# Mutating a minibinder against bacterial TsaE

The target was TsaE, a bacterial protein involved in making the tRNA modification threonylcarbamoyladenosine. Its binding site combined hydrophobic loop and helix surfaces, exposed backbone and several charged side chains.

Target sequence: MNLLLKSPAATRRLGLKLGAAIEPGDFIALTGDLGAGKTVLVKAIAEGAKVPEPATSPTFALVNVYRGRIQLQHLDLYRLTGPAELFALGFDDLLAEPAATVCEWAEKAEKALPKDRLDIALEHAGPRSRKARLTATGERGERLLKAATTR

Starting binder, a 90-residue helical design: MSEDEAREEEELFARYEEFRLATRRNIRAQAARLDNPSDAAYQAVIETYEEMIELYERFGPEVLGPEALPELRERLERTREALERYRASQ

Computed backbone of the complex, before any changes:
Amino acid sequence: MNLLLKSPAATRRLGLKLGAAIEPGDFIALTGDLGAGKTVLVKAIAEGAKVPEPATSPTFALVNVYRGRIQLQHLDLYRLTGPAELFALGFDDLLAEPAATVCEWAEKAEKALPKDRLDIALEHAGPRSRKARLTATGERGERLLKAATTR
Amino acid sequence: MSEDEAREEEELFARYEEFRLATRRNIRAQAARLDNPSDAAYQAVIETYEEMIELYERFGPEVLGPEALPELRERLERTREALERYRASQ
């Protein structure tokens, strides 16, 4: 599924839909270059999940934990150097928590990503516009994709 | 694989395992504080960051890379500040 996000407001609306739909066990994998809108999207997801504070991107792959309608776990793998580091950061344990997870720079996790997930690849389309490619895998991924693209 | 190489891998895995368990404690402490704030809940989060910093200082950047330590220190300080705000609000 490909979406044109004409402005940051469109990115925010996508995030609000996802945030309203996330459930414990859900995983959203975000990819895209610096400035492609991943953090804007995460902030909107947290807002849609009724997290009362603004989400901020971690400066390293340590987990930020938020509480809204459900527990939301946010991590950014930009500085990850390999799979041993990912293990030491407790990635698998994080996936076992009763929480939804949003992961920036998710390609760094490679084969460690859960099979049942939603992938969102963000690309620049103009100074204020972005393209979002959404790919669902498994039941949780498909439910999230439906929520993002209906209504 | 030589006996020396096998021993070195086992020791490195033990370091990764210690960090993994410390991170799991931190995630759970963060969640518990958000669910039921209290002095004890904030202190538990602080203690998990202190534990992770101690492990990092002992094992070095081999496990988490050089940028982890500044981030852990910043999170510890933010949590201490959040505890002070919590106390002031009680």
């Amino acid at each position: 599924m490909n979406l044109l996000l004409k402005s940051p407001a469109a990115t925010r609306r996508l995030g609000l839909k996802l945030g309203a739909a996330i459930e414990p066990g859900d995983f959203i994998a975000l990819t895209g270059d610096l400035g492609a809108g991943k953090t804007v999207l995460v902030k909107a997801i947290a807002e849609g999940a009724k997290v009362p504070e603004p989400a901020t991107s971690p400066t390293f792959a340590l987990v930020n934990v938020y509480r809204g309608r459900i527990q939301l776990q946010h991590l950014d793998l930009y500085r990850l150097t390999g799979p041993a580091e990912l293990f030491a950061l407790g990635f698998d344990d994080l996936l076992a928590e009763p929480a939804a997870t949003v992961c920036e720079w998710a390609e760094k996790a490679e084969k460690a990503l859960p099979k049942d997930r939603l992938d969102i690849a963000l690309e620049h389309a103009g100074p204020r516009s972005r393209k979002a490619r959404l790919t669902a895998t498994g039941e949780r991924g498909e439910r999230l994709l439906k929520a993002a693209t209906t209504r | 694989m030589s006996e020396d190489e096998a021993r070195e891998e086992e020791e490195l895995f033990a370091r990764y395992e210690e960090f993994r368990l410390a991170t799991r404690r931190n995630i759970r402490a963060q969640a518990a504080r958000l669910d039921n704030p209290s002095d004890a809940a904030y202190q538990a989060v602080i203690e998990t960051y202190e534990e992770m910093i101690e492990l990092y200082e002992r094992f070095g950047p081999e496990v988490l890379g050089p940028e982890a330590l500044p981030e852990l220190r910043e999170r510890l300080e933010r949590t201490r500040e959040a505890l002070e705000r919590y106390r002031a609000s009680q």

Nothing was tested at the bench: all structures and binding effects were computed. Each mutant was built from, and compared with, the best binder so far, called the reference.

## Mutant 1

The mutations were tyrosine 16 to valine, arginine 20 to asparagine, alanine 68 to arginine and glutamate 74 to lysine. Tyr16 and Arg20 had covered the target's Phe87 and Ala88, with Arg20 also salt-bridging to its Asp93. Ala68 had touched target Phe60, while Glu74 had grazed target Thr59.

From what the model said, this set likely diminished binding greatly, and it was dropped. No reliable bound structure emerged, so no single mutation could be blamed.

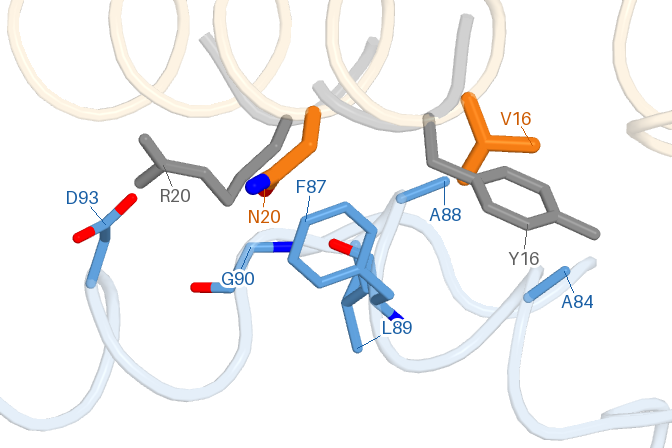
Arginine 20 to asparagine and tyrosine 16 to valine near target Phe87, Ala88 and Asp93, with old side chains gray, new ones orange and target residues blue. Each close-up shows one of several predicted models, with close polar atoms joined by dashes; the text counts only contacts that most of the models share.

## Mutant 2

The only mutation was alanine 68 to isoleucine, in helix 3, where alanine had rested against target Phe60.

Introducing it gave a predicted improvement in binding, and this became the reference. Ile68 reached both Phe60 and Leu62 of the target, so the larger hydrophobic side chain probably covered that loop better in this background.

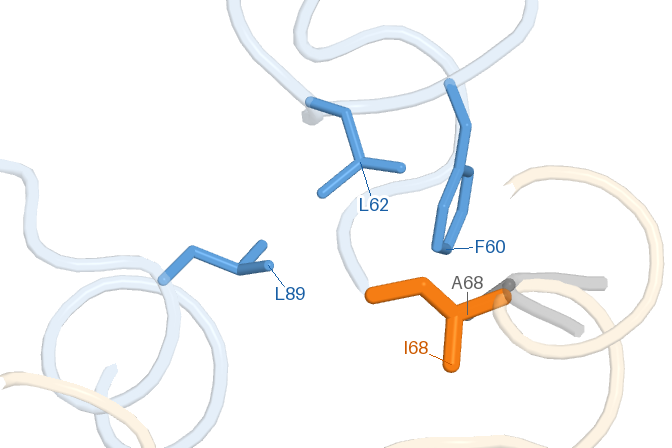
Alanine 68 to isoleucine beside target Phe60, Leu62 and Leu89.

## Mutant 3

This combined arginine 24 to glutamine, leucine 34 to isoleucine, isoleucine 68 to valine and arginine 75 to glycine. Arg24 had paired with target Asp93, Leu34 had lain along target Val65 to Arg67, and Ile68 had covered target Phe60 and Leu62. Arg75 had hydrogen-bonded to the target's Asn64 and the backbone of its Leu62 and Val63.

The change badly hurt predicted binding and was discarded. The model could not place the binder confidently. Glycine cannot replace arginine's side-chain bonds, which made it a suspect, though an unproven one.

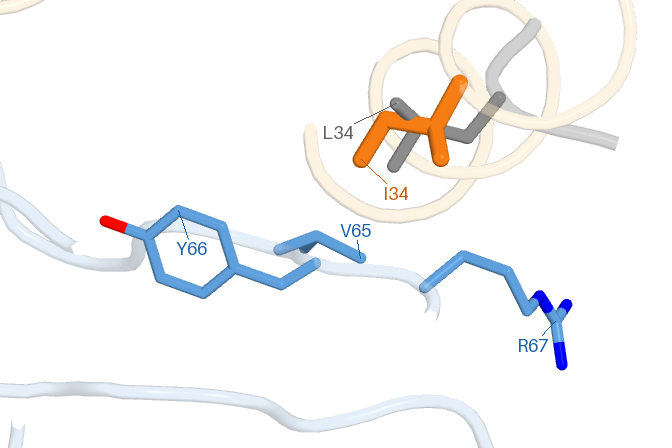
Leucine 34 to isoleucine beside target Val65, Tyr66 and Arg67.

## Mutant 4

Glutamine 30 to arginine, in helix 1, came with glycine 65 to serine, in a loop. Gln30 had bonded to the backbone of target Val63 and Val65, while Gly65 had hardly reached target Glu85.

Against the reference, the prediction came out better, and both mutations were carried forward. Arg30 kept only the bond to target Val63, but Ser65 gained hydrogen bonds to target Glu85. Serine's hydroxyl may have helped anchor the loop, although neither mutation was tested alone.

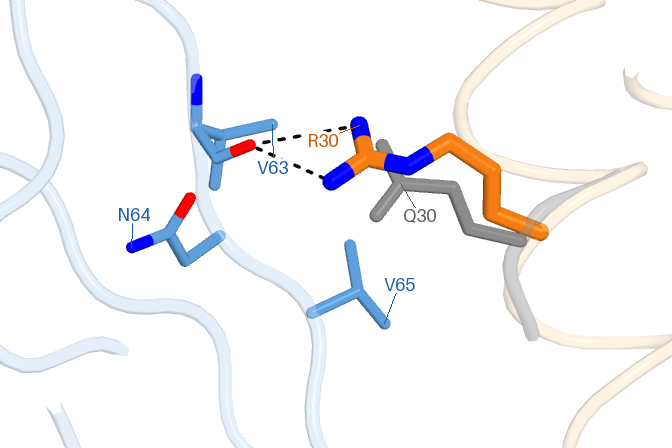
Glutamine 30 to arginine beside target Val63, Asn64 and Val65.

## Mutant 5

Both mutations lay in helix 1: tyrosine 16 to methionine and arginine 30 to proline. Tyr16 had covered target Ala84, Phe87 and Ala88, and Arg30 had bonded to the backbone of target Val63.

I'd call this pair a heavy loser for predicted binding, and the reference stood. There was no trustworthy complex to inspect, but proline lacks a backbone hydrogen-bond donor and may have disrupted the helix.

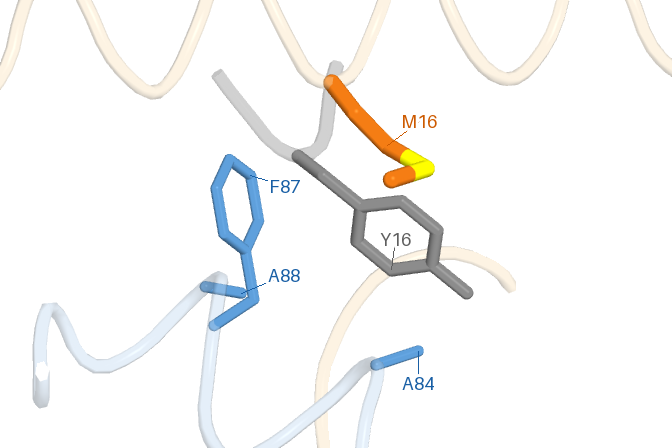
Tyrosine 16 to methionine near target Ala84, Phe87 and Ala88, with the mutant laid onto the earlier design's pose.

## Mutant 6

Threonine 23 to leucine was paired with serine 65 to aspartate. Thr23, in helix 1, had touched target Leu89, and Ser65 had hydrogen-bonded to target Glu85.

Versus the reference, this was probably the weaker binder by the model's estimate, so it was set aside. Leu23 added contact with target Leu62. Asp65 formed a salt bridge with target Arg79 but also put a negative charge beside target Glu85. That repulsion, or the loss of binder Arg24's salt bridge and binder Arg20's backbone bond, may have outweighed the gains.

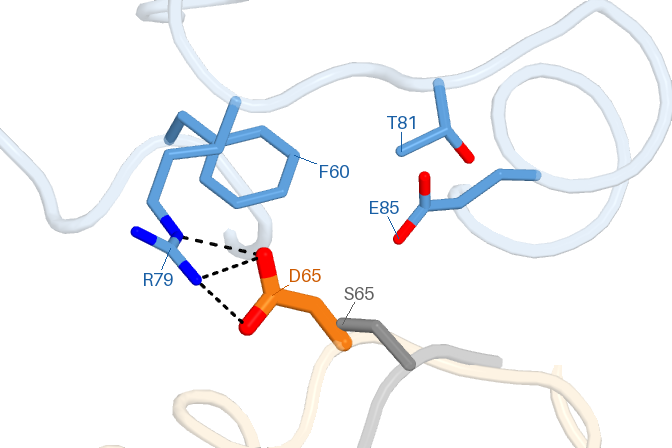
Serine 65 to aspartate near target Arg79 and Glu85.

## Mutant 7

Tyrosine 16 to arginine replaced the ring that had lain against target Ala84, Phe87 and Ala88.

From what the model said, it likely had no real effect on binding, so the reference kept tyrosine. Arg16 touched the same residues, suggesting that arginine's long hydrocarbon stem could stand in for the ring.

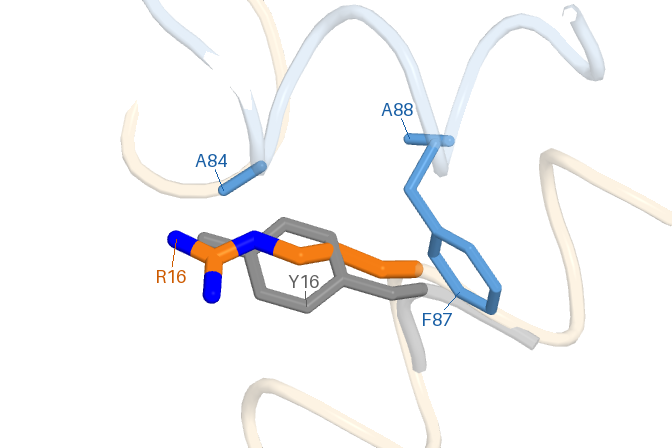
Tyrosine 16 to arginine beside target Ala84, Phe87 and Ala88.

## Mutant 8

Arginine 24 to lysine altered a helix 1 residue that had formed a salt bridge with target Asp93.

Introducing it gave no appreciable shift in predicted binding, and the reference was unchanged. Lys24 preserved both the packing and the salt bridge, so either long, positive side chain apparently served.

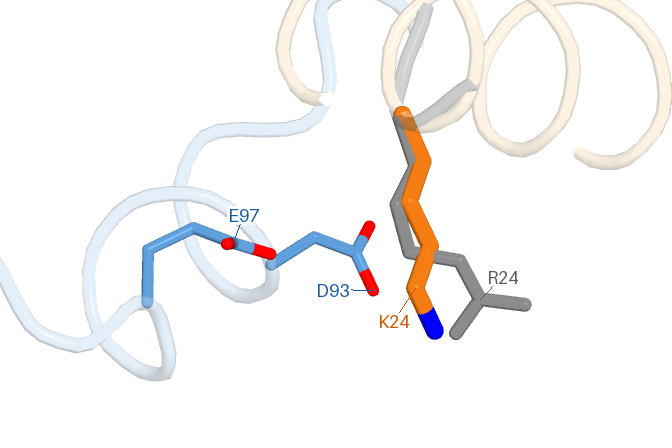
Arginine 24 to lysine near target Asp93 and Glu97.

## Mutant 9

The mutations were arginine 28 to lysine, alanine 31 to leucine, glutamate 71 to aspartate and arginine 75 to lysine. Arg28 had paired with target Glu97, and Ala31 had skimmed target Val65 and Gln71. Binder Glu71 had bonded to target Thr59, and Arg75 to the target's Leu62 to Asn64 stretch.

The change hurt modelled binding and was not kept. Leu31 gained packing and Asp71 still bonded to target Thr59, but Lys28 lost the salt bridge and Lys75 lost the hydrogen bonds. Lysine retains arginine's charge without its broad fan of donors, which plausibly contributed.

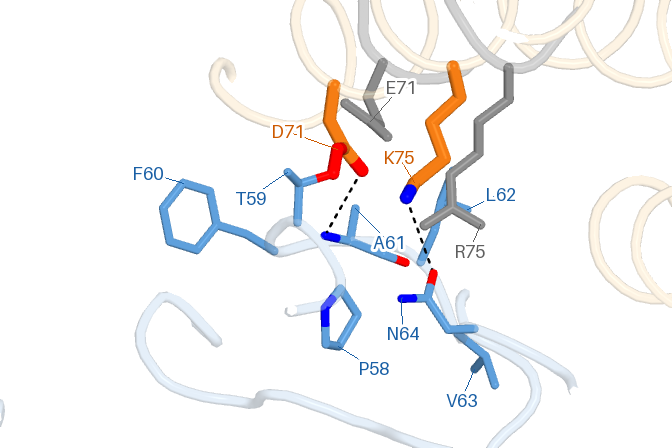
Arginine 75 to lysine and glutamate 71 to aspartate along target Pro58 to Asn64.

## Mutant 10

Leucine 64 to glutamate came with arginine 75 to aspartate. Leu64, in a loop, had nestled against target Glu85 and Leu89, while Arg75 had bonded to the target backbone.

Compared with the reference, the prediction came out far worse, and the pair was rejected. No convincing bound arrangement was found. Glu64 might have been repelled by target Glu85, and aspartate could not have donated arginine's hydrogen bonds.

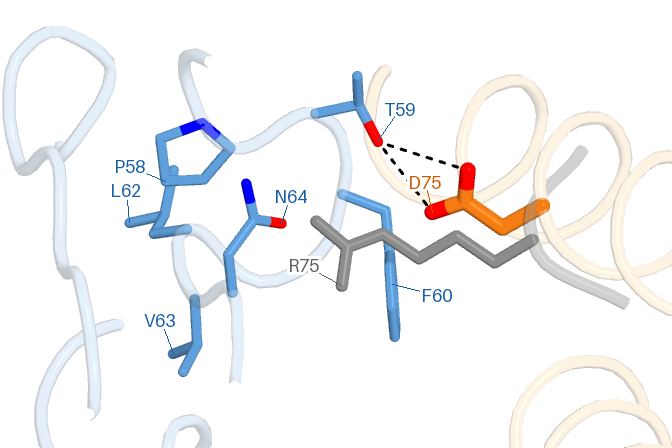
Arginine 75 to aspartate near target Leu62, Val63 and Asn64.

## Mutant 11

Alanine 31 to leucine and leucine 34 to lysine both sat late in helix 1. Ala31 had only brushed the target, whereas Leu34 had lain across its Val65, Tyr66 and Arg67.

I'd call this pair a loser for predicted binding, so the reference stayed. Leu31 packed against target Val65, Arg67 and Gln71. Lys34 gained a salt bridge to target Glu53 but lost contact with target Tyr66. That may have been a poor trade, although Leu31, present in mutant 9 too, could equally have been responsible.

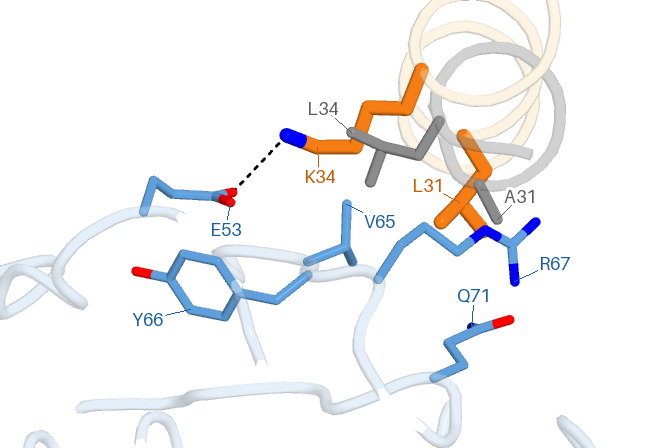
Leucine 34 to lysine and alanine 31 to leucine near target Glu53, Val65, Tyr66, Arg67 and Gln71.

## Mutant 12

This combined tyrosine 16 to arginine, isoleucine 27 to valine, isoleucine 68 to alanine and glutamate 71 to aspartate. Tyr16 had covered the patch around target Phe87, Ile27 had touched target Val63, and Ile68 had met target Phe60. Glu71 had contacted target Thr59, Phe60 and Leu62.

Versus the reference, this was probably the stronger binder according to the model, and all four mutations were adopted. Arg16 and Ala68 retained their predecessors' contacts, Val27 touched target Leu94 instead, and Asp71 still met target Thr59 and Phe60. Binder Met52 replaced binder Leu72 against target Leu62. Three smaller side chains may have let the helices settle differently, but the contacts did not clearly explain the gain or why Ile68 had become dispensable.

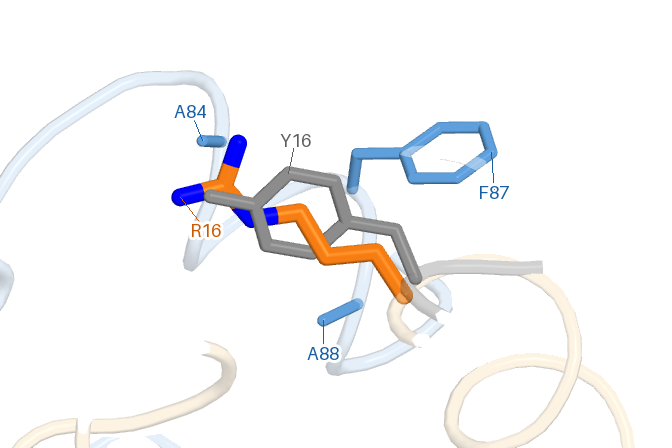
Tyrosine 16 to arginine against target Ala84, Phe87 and Ala88.

## Mutant 13

Arginine 20 to proline was joined by tyrosine 49 to lysine. Arg20 had packed broadly around target Ala88, sharing a backbone hydrogen bond with it and a salt bridge with target Asp93. Tyr49, in helix 2, had just grazed target Leu62.

The change severely hurt predicted binding and was dropped. Pro20 touched only target Phe87, Lys49 made no lasting contact, and binder Arg16 lost much of its packing. Putting a helix breaker at such a well-connected position was the likeliest cause.

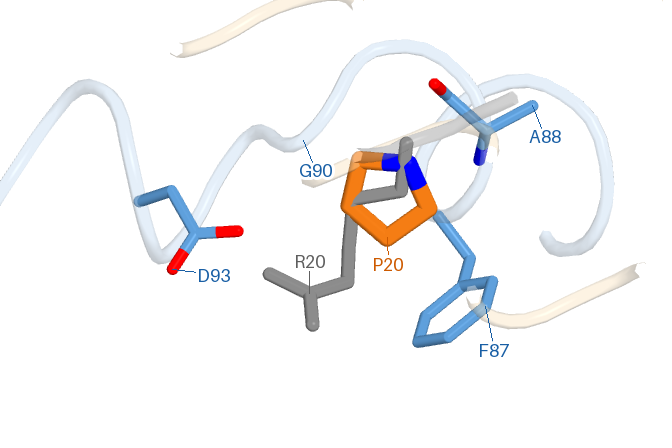
Arginine 20 to proline near target Phe87, Ala88, Gly90 and Asp93.

## Mutant 14

The mutations were threonine 23 to tryptophan and leucine 64 to lysine. Both old residues had touched target Leu89, and Leu64 had also met target Glu85.

Set against the reference, the computed result was far worse, and neither was kept. Trp23 reached widely, from target Leu62 to Leu94, but Lys64 made only glancing contacts, and binder Arg16 and Arg20 lost hold of target Phe87. The bulky ring may have displaced helix 1 while lysine weakened the loop's hydrophobic packing.

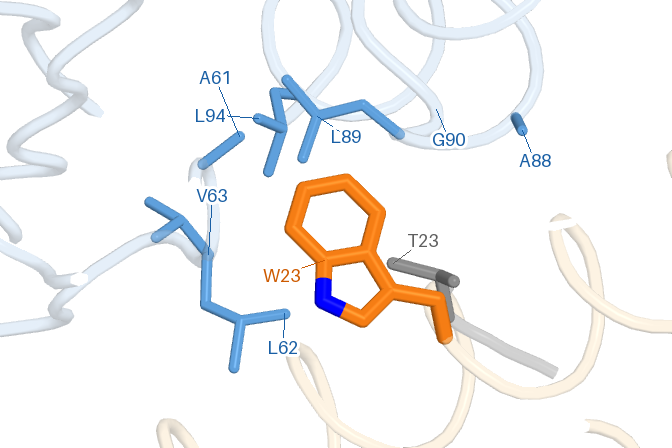
Threonine 23 to tryptophan among target Leu62, Val63, Leu89 and Leu94.

## Mutant 15

Arginine 20 to tyrosine came with valine 63 to isoleucine. Arg20 had engaged target Phe87, Ala88, Gly90 and Asp93, while the binder's own Val63, in a loop, had scarcely met target Glu85 and Ala88.

From what the model said, the pair likely diminished binding sharply, so the reference held. Tyr20 lay against target Leu62, Glu85 and Ala88, without the salt bridge or backbone bond, and Ile63 found no steady partner. Losing arginine's polar anchoring seemed the more probable explanation.

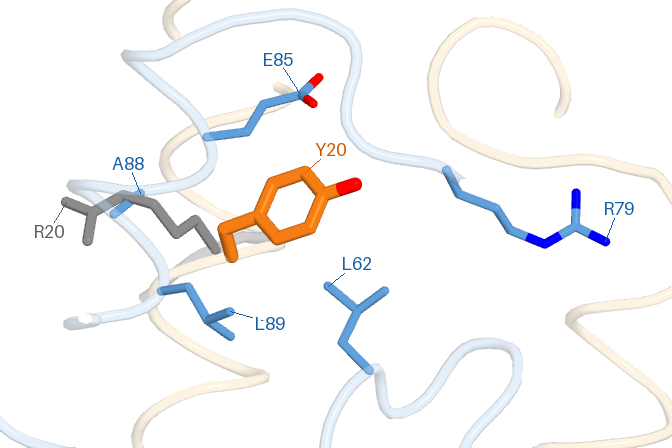
Arginine 20 to tyrosine near target Leu62, Glu85 and Ala88, with the old binder laid onto the new pose.

## Mutant 16

Arginine 75 to leucine was made alone, in helix 3. Arg75 had leaned on target Leu62 and hydrogen-bonded along target Leu62, Val63 and Asn64.

Introducing it gave a decline in predicted binding, so arginine stayed. Leu75 packed against target Thr59 and Leu62 but made none of those bonds, and binder Ser65 and Asp71 also lost hydrogen bonding. Hydrophobic contact apparently could not replace arginine's donors.

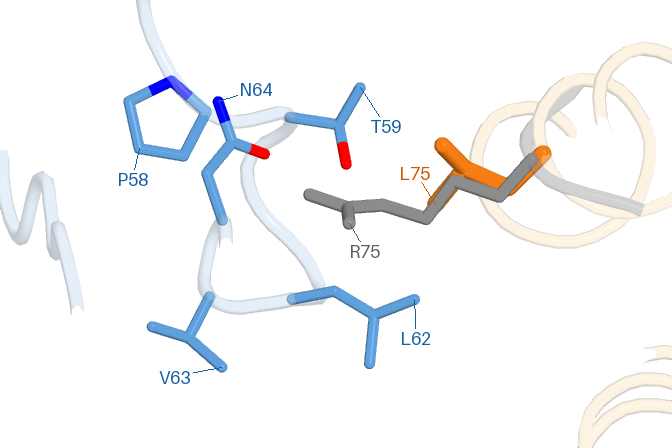
Arginine 75 to leucine beside target Thr59, Leu62, Val63 and Asn64.

## What the predictions favored

The best design was mutant 12, predicted to bind far better than the start. It carried tyrosine 16 to arginine, isoleucine 27 to valine, glutamine 30 to arginine, glycine 65 to serine and glutamate 71 to aspartate, with position 68 back at alanine.

Final sequence: MSEDEAREEEELFARREEFRLATRRNVRARAARLDNPSDAAYQAVIETYEEMIELYERFGPEVLSPEALPDLRERLERTREALERYRASQ

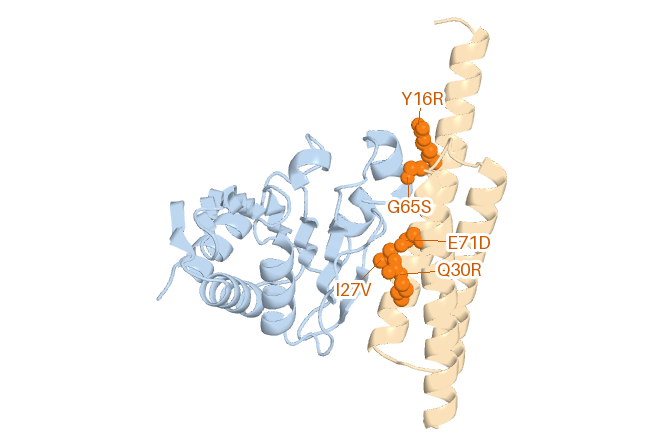
The whole final complex, with the target pale blue, the binder pale orange and side chains that differ from the start as orange spheres.

The predictions favored two arginine anchors on the binder: Arg20, spanning target Phe87, Ala88 and Asp93, and Arg75, bonding along target Leu62 to Asn64. Every mutant replacing either fared worse, although only position 75 was tested alone.

Around them, the favored binder had moderately sized side chains on the hydrophobic surfaces: Thr23 and Leu64 on target Leu89, Val27 on target Leu94, Met52 on target Leu62, and Leu34 along the target strand. Short polar Ser65 and Asp71 bonded to target Glu85 and Thr59, and binder Arg28, Asp35 and Glu67 met opposite charges. Binder position 16 accepted tyrosine or arginine, position 24 accepted arginine or lysine, and position 68 suited isoleucine or alanine depending on the accompanying mutations.

On the less certain evidence of combined mutations, the predictions disfavored proline in helix 1, bulky residues at binder positions 23 and 31, charge in place of Leu34 or Leu64, and acidic side chains beside target Glu85.